# Tuning a minibinder against FabG

The target is the bacterial 3-oxoacyl-(acyl-carrier-protein) reductase FabG, or a domain of it.

Target sequence: MIEEIVKDFGTVDILVNNAGITRDTLLMRMTEEQWDLVLKVNLKSVFNLTKAVIRPMMKQRNGAIINMSSVVGVSGNAGQANYSASKAGIIGFTKSVAKELGSRNIRCNAIAPGFILTEMTNKLPEDVKNDWIAKIPLKRGGQTGDVANVALFLASDLSSYVSGQVISVCGGMAM

Starting minibinder, 72 residues: HPNEEFKKKLKKEIKKEKLNAEPILEPDAVVVEVKQKKKKRELRIVVIVQDPDEIDLMVEIIVKYIKYFNSQ

Backbone model:
């Protein structure tokens, strides 16, 4: 794996980090390989790519970074200690970057999606989907457009004073 | 590789929507260059996608932003 990305991107206006694999298992059965892989892919990769793009953003004195976390990173979930740790780490990383680069007019925010209806989740049994929805105050699953609208907001000038924030797109499931 | 599949799907959607953008596959990311006619402005979006189940969401995010950028 490349530990440092040396590509010169020229100008970089927006960075979107969506690195989220899972290797779910109970903690007592979780191997070091399952732990290391999830942290490497979900968290270390975000560090590597962000580090590679901040130089052009700092020179430009402009940029927006959007990191995809999860409500699991906010609230946790049984069987997902590695995934949860990686997604919680994204939150801390986001805040540190926002504080460090704010003087260069670089914003850094995270999105924490909840239960979003996708091709994958639509294949779930109806009783499983209903169990998820019962936990959601809005009483429905989210759509991919709900997440995309928040990403657009965070990438655009509409959020020019929003930095260091974690926005849960979860219908109120995680607070 | 999710980045490669993301790039392919994004390029297909860009052509379908007739957007002025080009996705470029890099070893660790996809770079999306967005151009505005007459203004000679370029917007560069760097994207990493590792979850094959979220490729369609990521395409939707990027396409929505390209449309927003061009409407400004």
């Amino acid at each position: 794996m490349i530990e440092e990305i040396v590509k010169d991107f020229g100008t970089v206006d927006i960075l979107v980090n969506n690195a989220g694999i899972t290797r779910d298992t109970l903690l007592m059965r979780m191997t070091e390989e399952q732990w290391d892989l999830v942290l490497k892919v979900n968290l270390k990769s975000v560090f590597n790519l962000t580090k590679a793009v901040i130089r052009p953003m700092m020179k430009q004195r402009n940029g927006a970074i959007i990191n995809m976390s999860s409500v699991v990173g906010v609230s946790g979930n049984a069987g997902q200690a590695n995934y949860s740790a990686s997604k919680a780490g994204i939150i801390g990383f986001t805040k540190s970057v926002a504080k460090e680069l704010g003087s260069r007019n670089i914003r850094c925010n995270a999105i924490a999606p909840g239960f979003i209806l996708t091709e994958m989740t639509n294949k779930l049994p109806e009783d499983v989907k209903n169990d998820w929805i019962a936990k959601i105050p809005l009483k429905r699953g989210g759509q991919t457009g709900d997440v995309a609208n928040v990403a657009l907001f965070l990438a655009s000038d509409l959020s020019s004073y929003v930095s260091g924030q974690v926005i849960s797109v979860c219908g109120g499931m995680a607070m | 590789h999710p980045n490669e599949e993301f790039k392919k799907k994004l390029k297909k959607e860009i052509k379908k929507e007739k957007l002025n953008a080009e996705p470029i596959l890099e070893p660790d990311a996809v770079v999306v260059e967005v151009k505005q006619k007459k203004k000679k402005r370029e917007l560069r979006i760097v994207v990493i996608v590792q979850d094959p189940d979220e490729i369609d969401l990521m395409v939707e995010i990027i396409v929505k932003y390209i449309k927003y950028f061009n409407s400004q």

The site centers on a target strand running from Ile14 to Asn18. The binder's third strand pairs with it through backbone hydrogen bonds and also reaches Phe9 and the helix carrying Leu49. The binder's second helix lies against target residues Thr144 to Ser156.

All structures and binding outcomes here are computational predictions, and none comes from an assay. Each trial mutates the reference, meaning the best design so far, which is replaced only when a variant surpasses it.

## Trial 1: V47L

Introduce V47L and the prediction is a decline in binding. Binder Val47, on the third strand, only grazes target Val16, whereas leucine rests against it. The added contact does not explain the decline, though leucine's lower preference for strands may contribute. Valine stays.

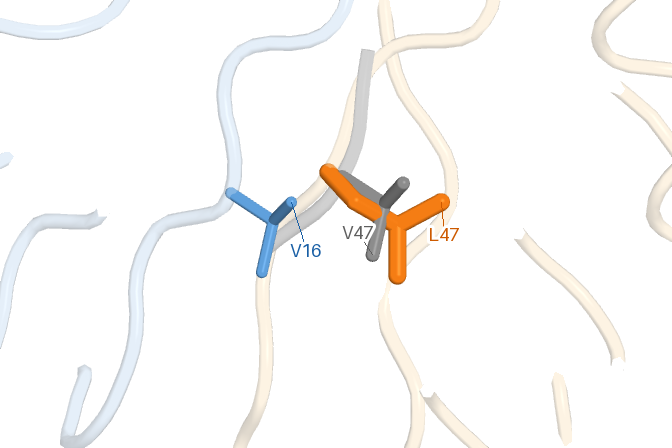
V47L beside target Val16, with the old side chain gray, the new one orange and target residues blue. These views use one predicted model apiece and draw its polar contacts as dashes; some don't hold up in repeat predictions, and the text doesn't count them.

## Trial 2: E26G

The binder with E26G is predicted to bind comparably to the reference. Glu26, on the first strand, forms a salt bridge with target Lys7. Glycine gives this up and merely brushes target Ile5, while binder Ile24 and Pro27 gain contacts with target Phe9 and Ile5. The salt bridge appears dispensable or easily offset, and the reference is unchanged.

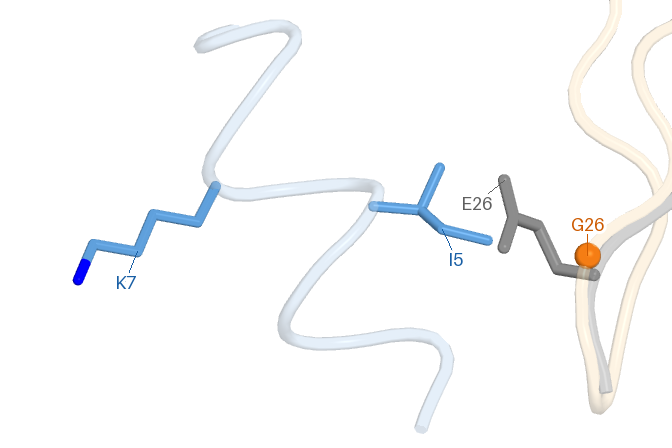
E26G with target Ile5 and Lys7.

## Trial 3: E26K, L43K and R44P

In predicted binding, E26K with L43K and R44P is a large step backward. Binder Lys26 trades the salt bridge for contact with target Ile5, and Lys43 loses leucine's contact with target Asp13. On the third strand, Arg44 hydrogen-bonds to target Thr11 and pairs with the Asp13 and Ile14 backbone. Proline, lacking an amide hydrogen, keeps none of these bonds, and pairing at target Asn18 also disappears. A disrupted strand is a plausible cause, although no mutation is isolated. All are discarded.

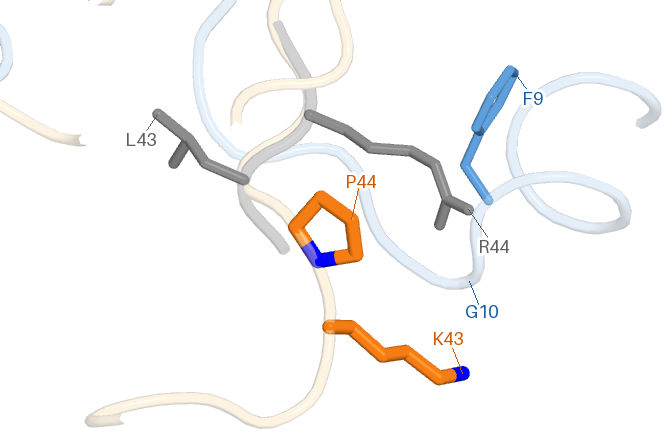
R44P and L43K near target Phe9 and Gly10, with the old binder superposed on the new pose.

## Trial 4: E26S, D51K and D53F

Together, E26S, D51K and D53F are expected to weaken the complex greatly. Binder Ser26 loses the salt bridge. In the loop after the third strand, Lys51 gives up aspartate's contact with target Gly20, while Phe53, on the second helix, meets Gly20 instead of target Met120. Backbone pairing with target Asn18 is lost, suggesting that the bulkier residues unsettle this end of the strand. The set is dropped.

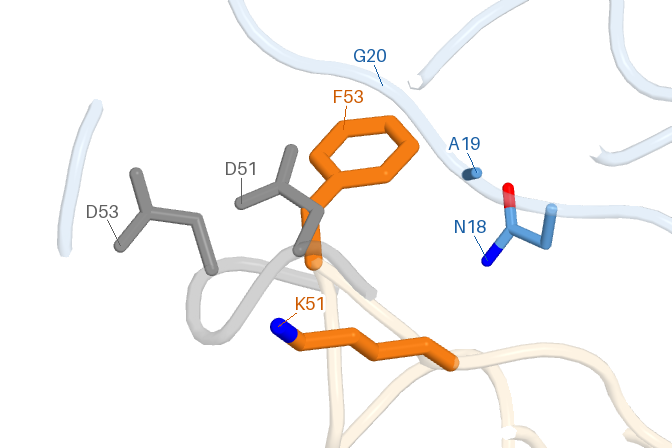
D53F and D51K near target Asn18, Ala19 and Gly20, with the old binder superposed on the new pose.

## Trial 5: V47T, D51H and E60Y

For V47T, D51H and E60Y combined, the computed effect on binding is strongly unfavorable. Binder Thr47 gains a hydrogen bond to the target's Val16 backbone, and His51 shifts from target Gly20 to Ile21. On the second helix, Glu60 hydrogen-bonds to target Thr144 and the Gly145 backbone, where a carboxylate suits the start of a helix. Tyrosine touches both but bonds to neither. Hydrogen bonds to target Asn18 vanish too, so the cost may be shared. The reference stands.

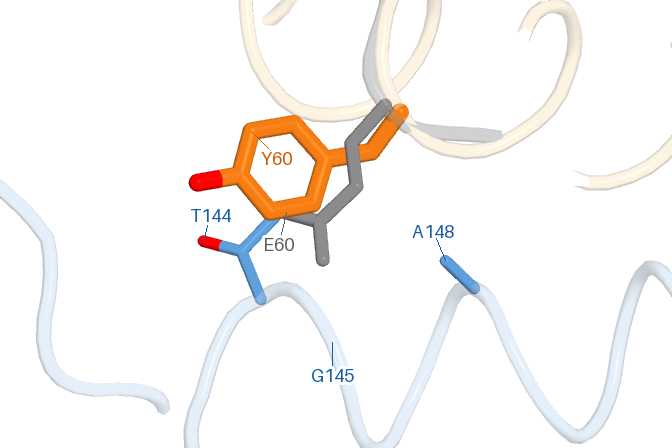
E60Y with target Thr144, Gly145 and Ala148.

## Trial 6: E26Y

Introduce E26Y and there is essentially no shift in predicted binding. Binder Tyr26 replaces the salt bridge to target Lys7 with a hydrogen bond to Asp8 and contacts with Glu4, Ile5 and Phe9. Since glycine and tyrosine fare alike, this position seems to contribute little. Glutamate is retained.

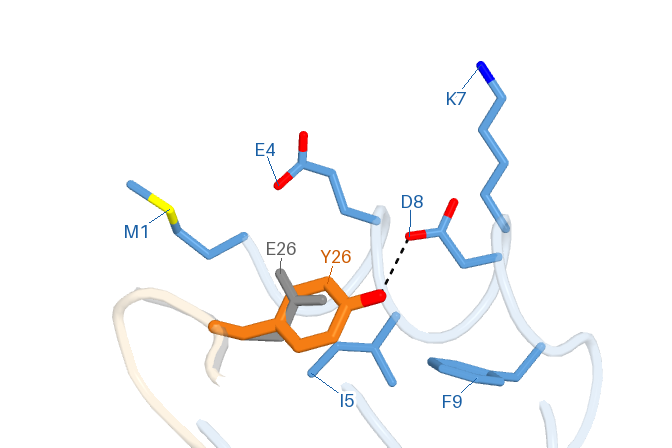
E26Y among target Glu4, Ile5, Lys7, Asp8 and Phe9.

## Trial 7: V47K, E54Q and E60D

The binder with V47K, E54Q and E60D is predicted to bind more weakly than the reference. Its Lys47 lies against target Val16. On the second helix, Gln54 and Asp60 preserve the hydrogen bonds to target Asn18, Thr144 and Gly145, but lose the glutamates' close packing. Backbone pairing with Asn18 also breaks, so conserving side-chain bonds is apparently not enough. None is kept.

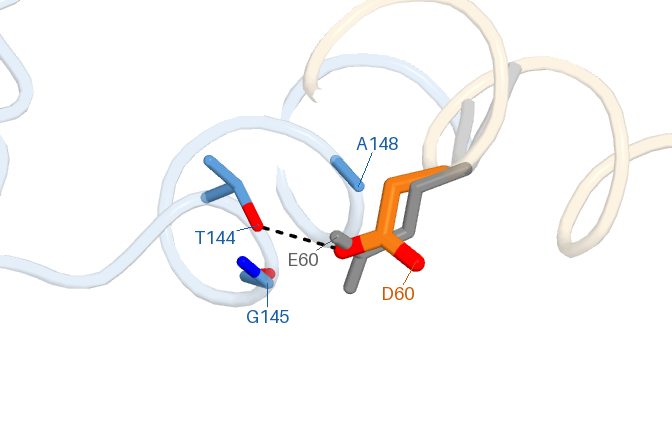
E60D with target Thr144, Gly145 and Ala148.

## Trial 8: I45P, I48E and D53K

In predicted binding, I45P with I48E and D53K falls far behind the reference. Binder Ile45 ordinarily covers target Ile14, Ile48 reaches target Asn17 and Leu49, and Asp53 meets target Met120. The variant cannot be placed reliably, so its contacts are unknown. Proline within the pairing strand and a charge facing Leu49 are both plausible liabilities. The variant is set aside.

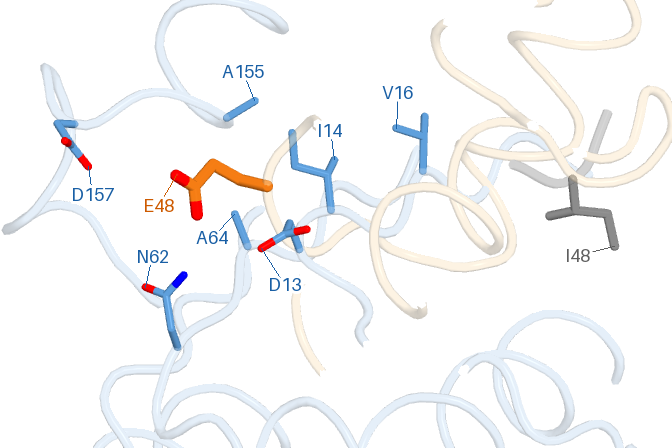
I48E near target Asp13, Ile14 and Val16, with the variant superposed on the earlier design's pose.

## Trial 9: R44A, Q50H and M58K

R44A, Q50H and M58K together are expected to weaken the complex severely, and the modelled placement is again uncertain. Alanine removes the binder side chain that bonds to target Thr11. Histidine replaces the loop glutamine touching target Ala19 and Val41. Lysine puts a charge where Met58, on the second helix, covers target Val16 and Asn18. Burying that charge could be costly, but the effects cannot be separated. The reference remains.

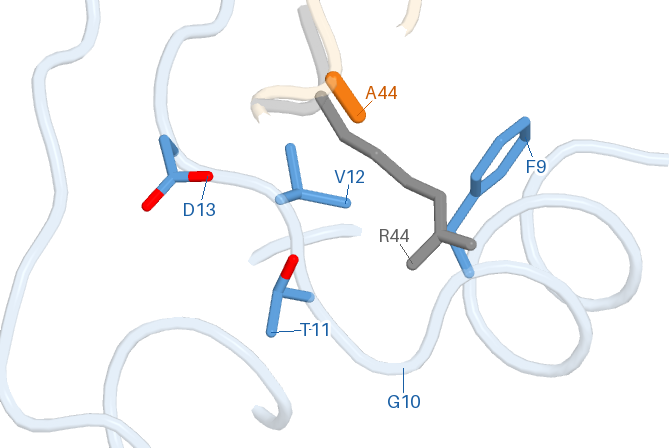
R44A beside target residues Phe9 to Asp13.

## Trial 10: I45F, E60V and I61K

For I45F, E60V and I61K combined, the computed verdict on binding is strongly unfavorable. Binder Phe45 still contacts target Ile14, but Val60 cannot make glutamate's hydrogen bonds. Ile61, on the second helix, fits against target Ala148 and Ala151; lysine leaves Ala151 and bonds to target Asn18. Binder Ile48 also loses its pairing with target Val16. Both helix mutations look chemically mismatched, though neither is tested alone. The set is rejected.

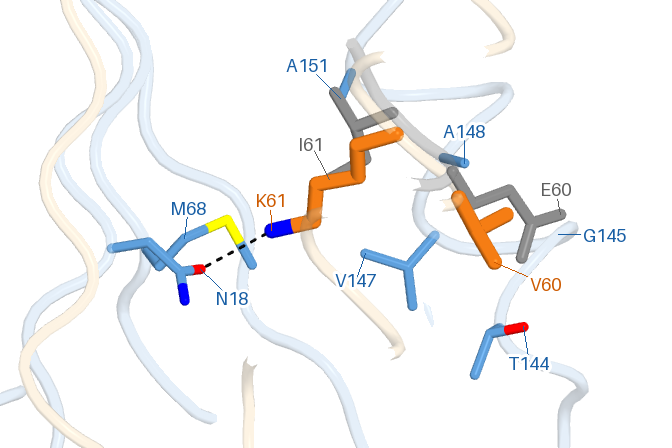
I61K and E60V with target Asn18, Thr144, Gly145, Ala148 and Ala151.

## Trial 11: R44L, L57Y and M58I

Introduce R44L, L57Y and M58I and the prediction is a steep decline in binding. Binder Leu44 keeps its backbone bonds but exchanges the hydrogen bond to target Thr11 for nonpolar contacts. Tyr57 adds target Ile116 to leucine's partners, Thr144 and Val147, while Ile58 loses target Val16. Further along, binder Lys64 loses packing against target Asn149 and Leu152, suggesting a less well seated helix. Nothing is carried forward.

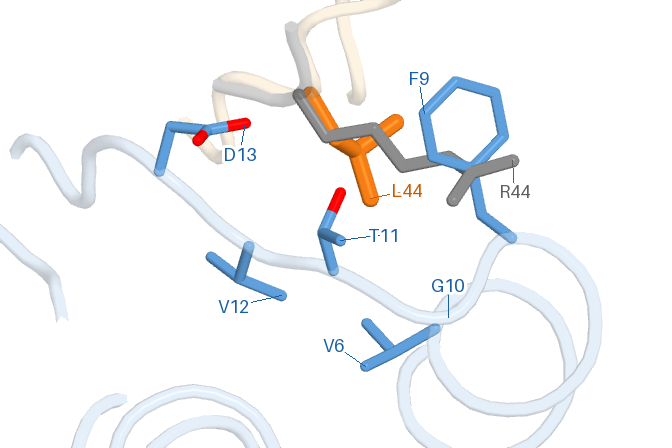
R44L with target Val6 and residues Phe9 to Asp13.

## Trial 12: I45K

The binder with I45K is predicted to bind far more weakly, and no dependable arrangement of the complex emerges. This single mutation replaces the hydrophobic side chain covering target Ile14 with a charged one. The likely lesson is that this part of the paired strands needs nonpolar cover. Isoleucine stays.

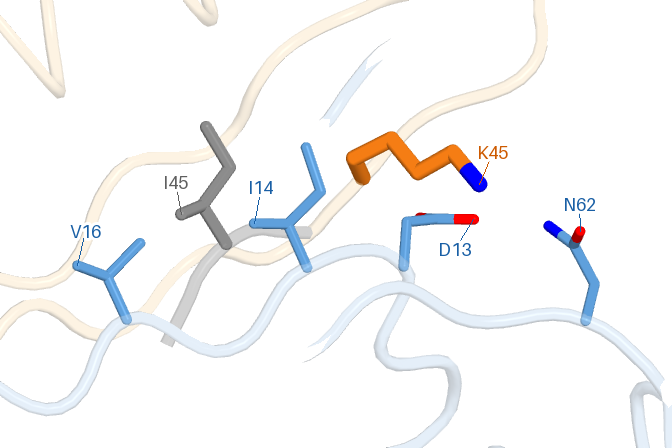
I45K near target Asp13, Ile14 and Val16, with the variant superposed on the earlier design's pose.

## Trial 13: R44L

In predicted binding, R44L alone is a step backward. Binder Leu44 preserves the backbone pairing and touches target Phe9, Thr11 and Val12, but cannot hydrogen-bond to Thr11. Binder Val46 also loses Val12. A polar, positive side chain may suit this spot near target Asp13 better. The decline is smaller than in trial 11, implicating L57Y, M58I or both there. Leucine is not adopted.

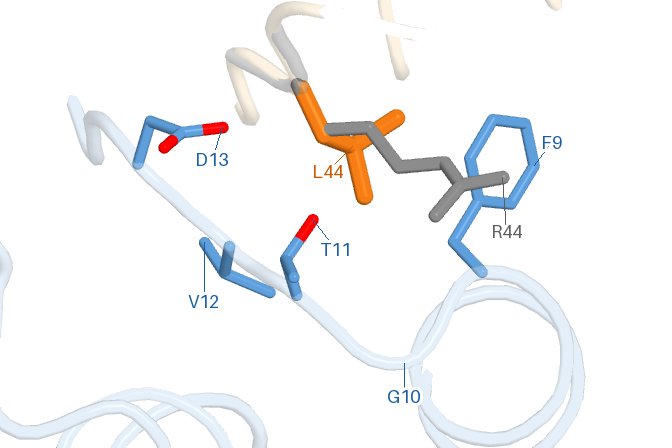
R44L beside target residues Phe9 to Asp13.

## Trial 14: A29Q

A29Q is expected to leave the strength of the complex about the same. Binder Ala29, on the second strand, scarcely reaches target Leu49, whereas glutamine lies against it. The extra contact brings no evident benefit, so alanine remains.

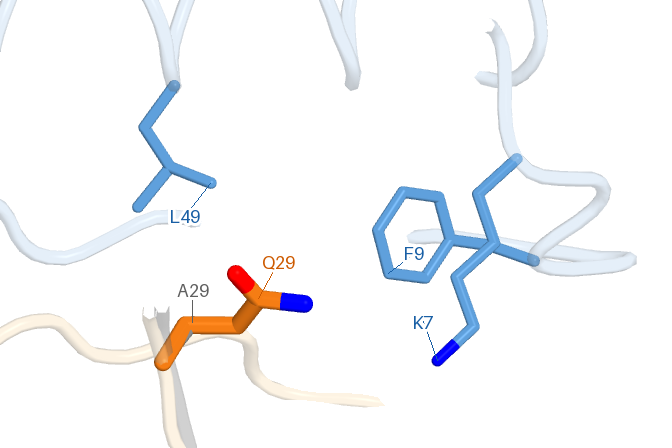
A29Q with target Lys7, Phe9 and Leu49.

## Trial 15: I61D

For I61D, the computed effect on binding is unfavorable. Binder Asp61 keeps contact with target Ala148 but loses Ala151, and backbone pairing with target Asn18 breaks. A new salt bridge from binder Arg41 to target Asp13 does not compensate. Consistent with the Lys61 variant, the small nonpolar alanines seem to prefer a hydrophobic partner. Isoleucine is kept.

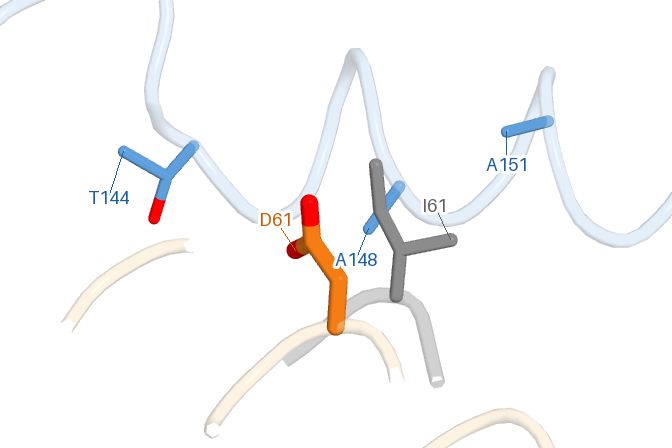
I61D with target Thr144, Ala148 and Ala151.

## Trial 16: R44K

Introduce R44K and the prediction is an improvement in binding. Binder Lys44 keeps the positive charge and strand pairing, but hydrogen-bonds to the target's Phe9 backbone instead of Thr11. Binder Arg41 now bonds to Thr11 and forms a salt bridge with Asp13, although binder Glu54 loses its bond to target Asn18. The slimmer lysine may let this polar cluster settle better while retaining the charge that leucine lacks. This variant becomes the reference.

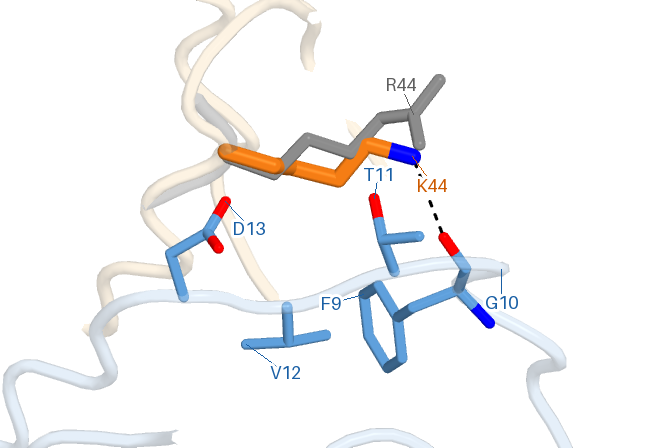
R44K beside target residues Phe9 to Asp13.

## Trial 17: V31Y, I48L and Y65I

The binder with V31Y, I48L and Y65I is predicted to bind more strongly than the R44K reference. On the second strand, Tyr31 keeps valine's contact with target Phe9 and adds hydrogen bonds to the Phe9 and Thr11 backbone, while binder Lys44 gives up its bond to Phe9. Leu48 preserves strand pairing and extends its contacts to target Ser45 and Val46. On the second helix, Ile65 retains target Leu152 and Ala155 but relinquishes Val16 and Ala151. Binder Glu54 regains its bond to target Asn18.

Fuller packing and added hydrogen bonds may explain the gain, but no single mutation can be credited. All three are carried forward.

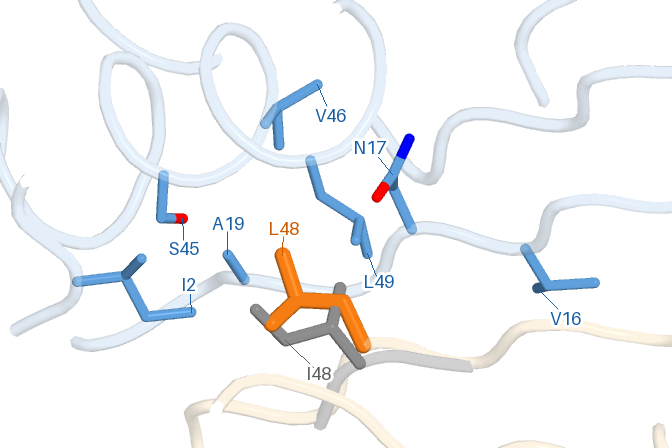
I48L with target Val16, Asn17, Ser45, Val46 and Leu49.

## The resulting design

The best design carries V31Y, R44K, I48L and Y65I. It is predicted to bind far better than the starting design, with a confidently modelled interface.

Final sequence: HPNEEFKKKLKKEIKKEKLNAEPILEPDAVYVEVKQKKKKRELKIVVLVQDPDEIDLMVEIIVKIIKYFNSQ

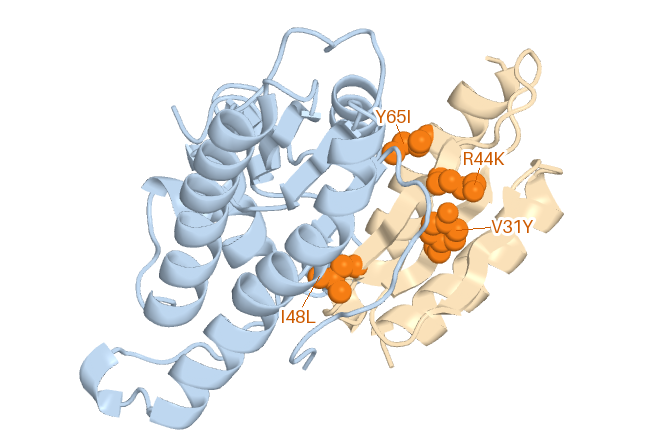
The whole final complex, with the target pale blue, the binder pale orange and side chains that differ from the start as orange spheres.

## What this target wants from a binder

The predictions favor a continuous strand, with binder positions 44, 46, 48 and 50 pairing with the target backbone from Asp13 to Asn18. Many weaker variants lose the Asn18 end of this pairing. The strand's core side chains are best kept hydrophobic: isoleucine at 45 over target Ile14, valine at 46 among target Phe9, Leu15 and Leu49, and leucine or isoleucine at 48. Valine is preferred to leucine at 47.

Near target Phe9 to Asp13, the models favor lysine at binder position 44, accompanied in the best design by Tyr31 and Arg41. On the helix, they favor nonpolar residues at 57, 58, 61 and 65, with Glu54 bonding to target Asn18 and Glu60 to target Thr144 and Gly145. Most of these helix preferences rest on combined mutations and are less certain.

The predictions argue against charge at binder positions 45 and 61 and, more tentatively, against proline in the pairing strand or charge at 48 and 58. Positions 26 and 29 tolerate change, but added contacts there bring no predicted gain.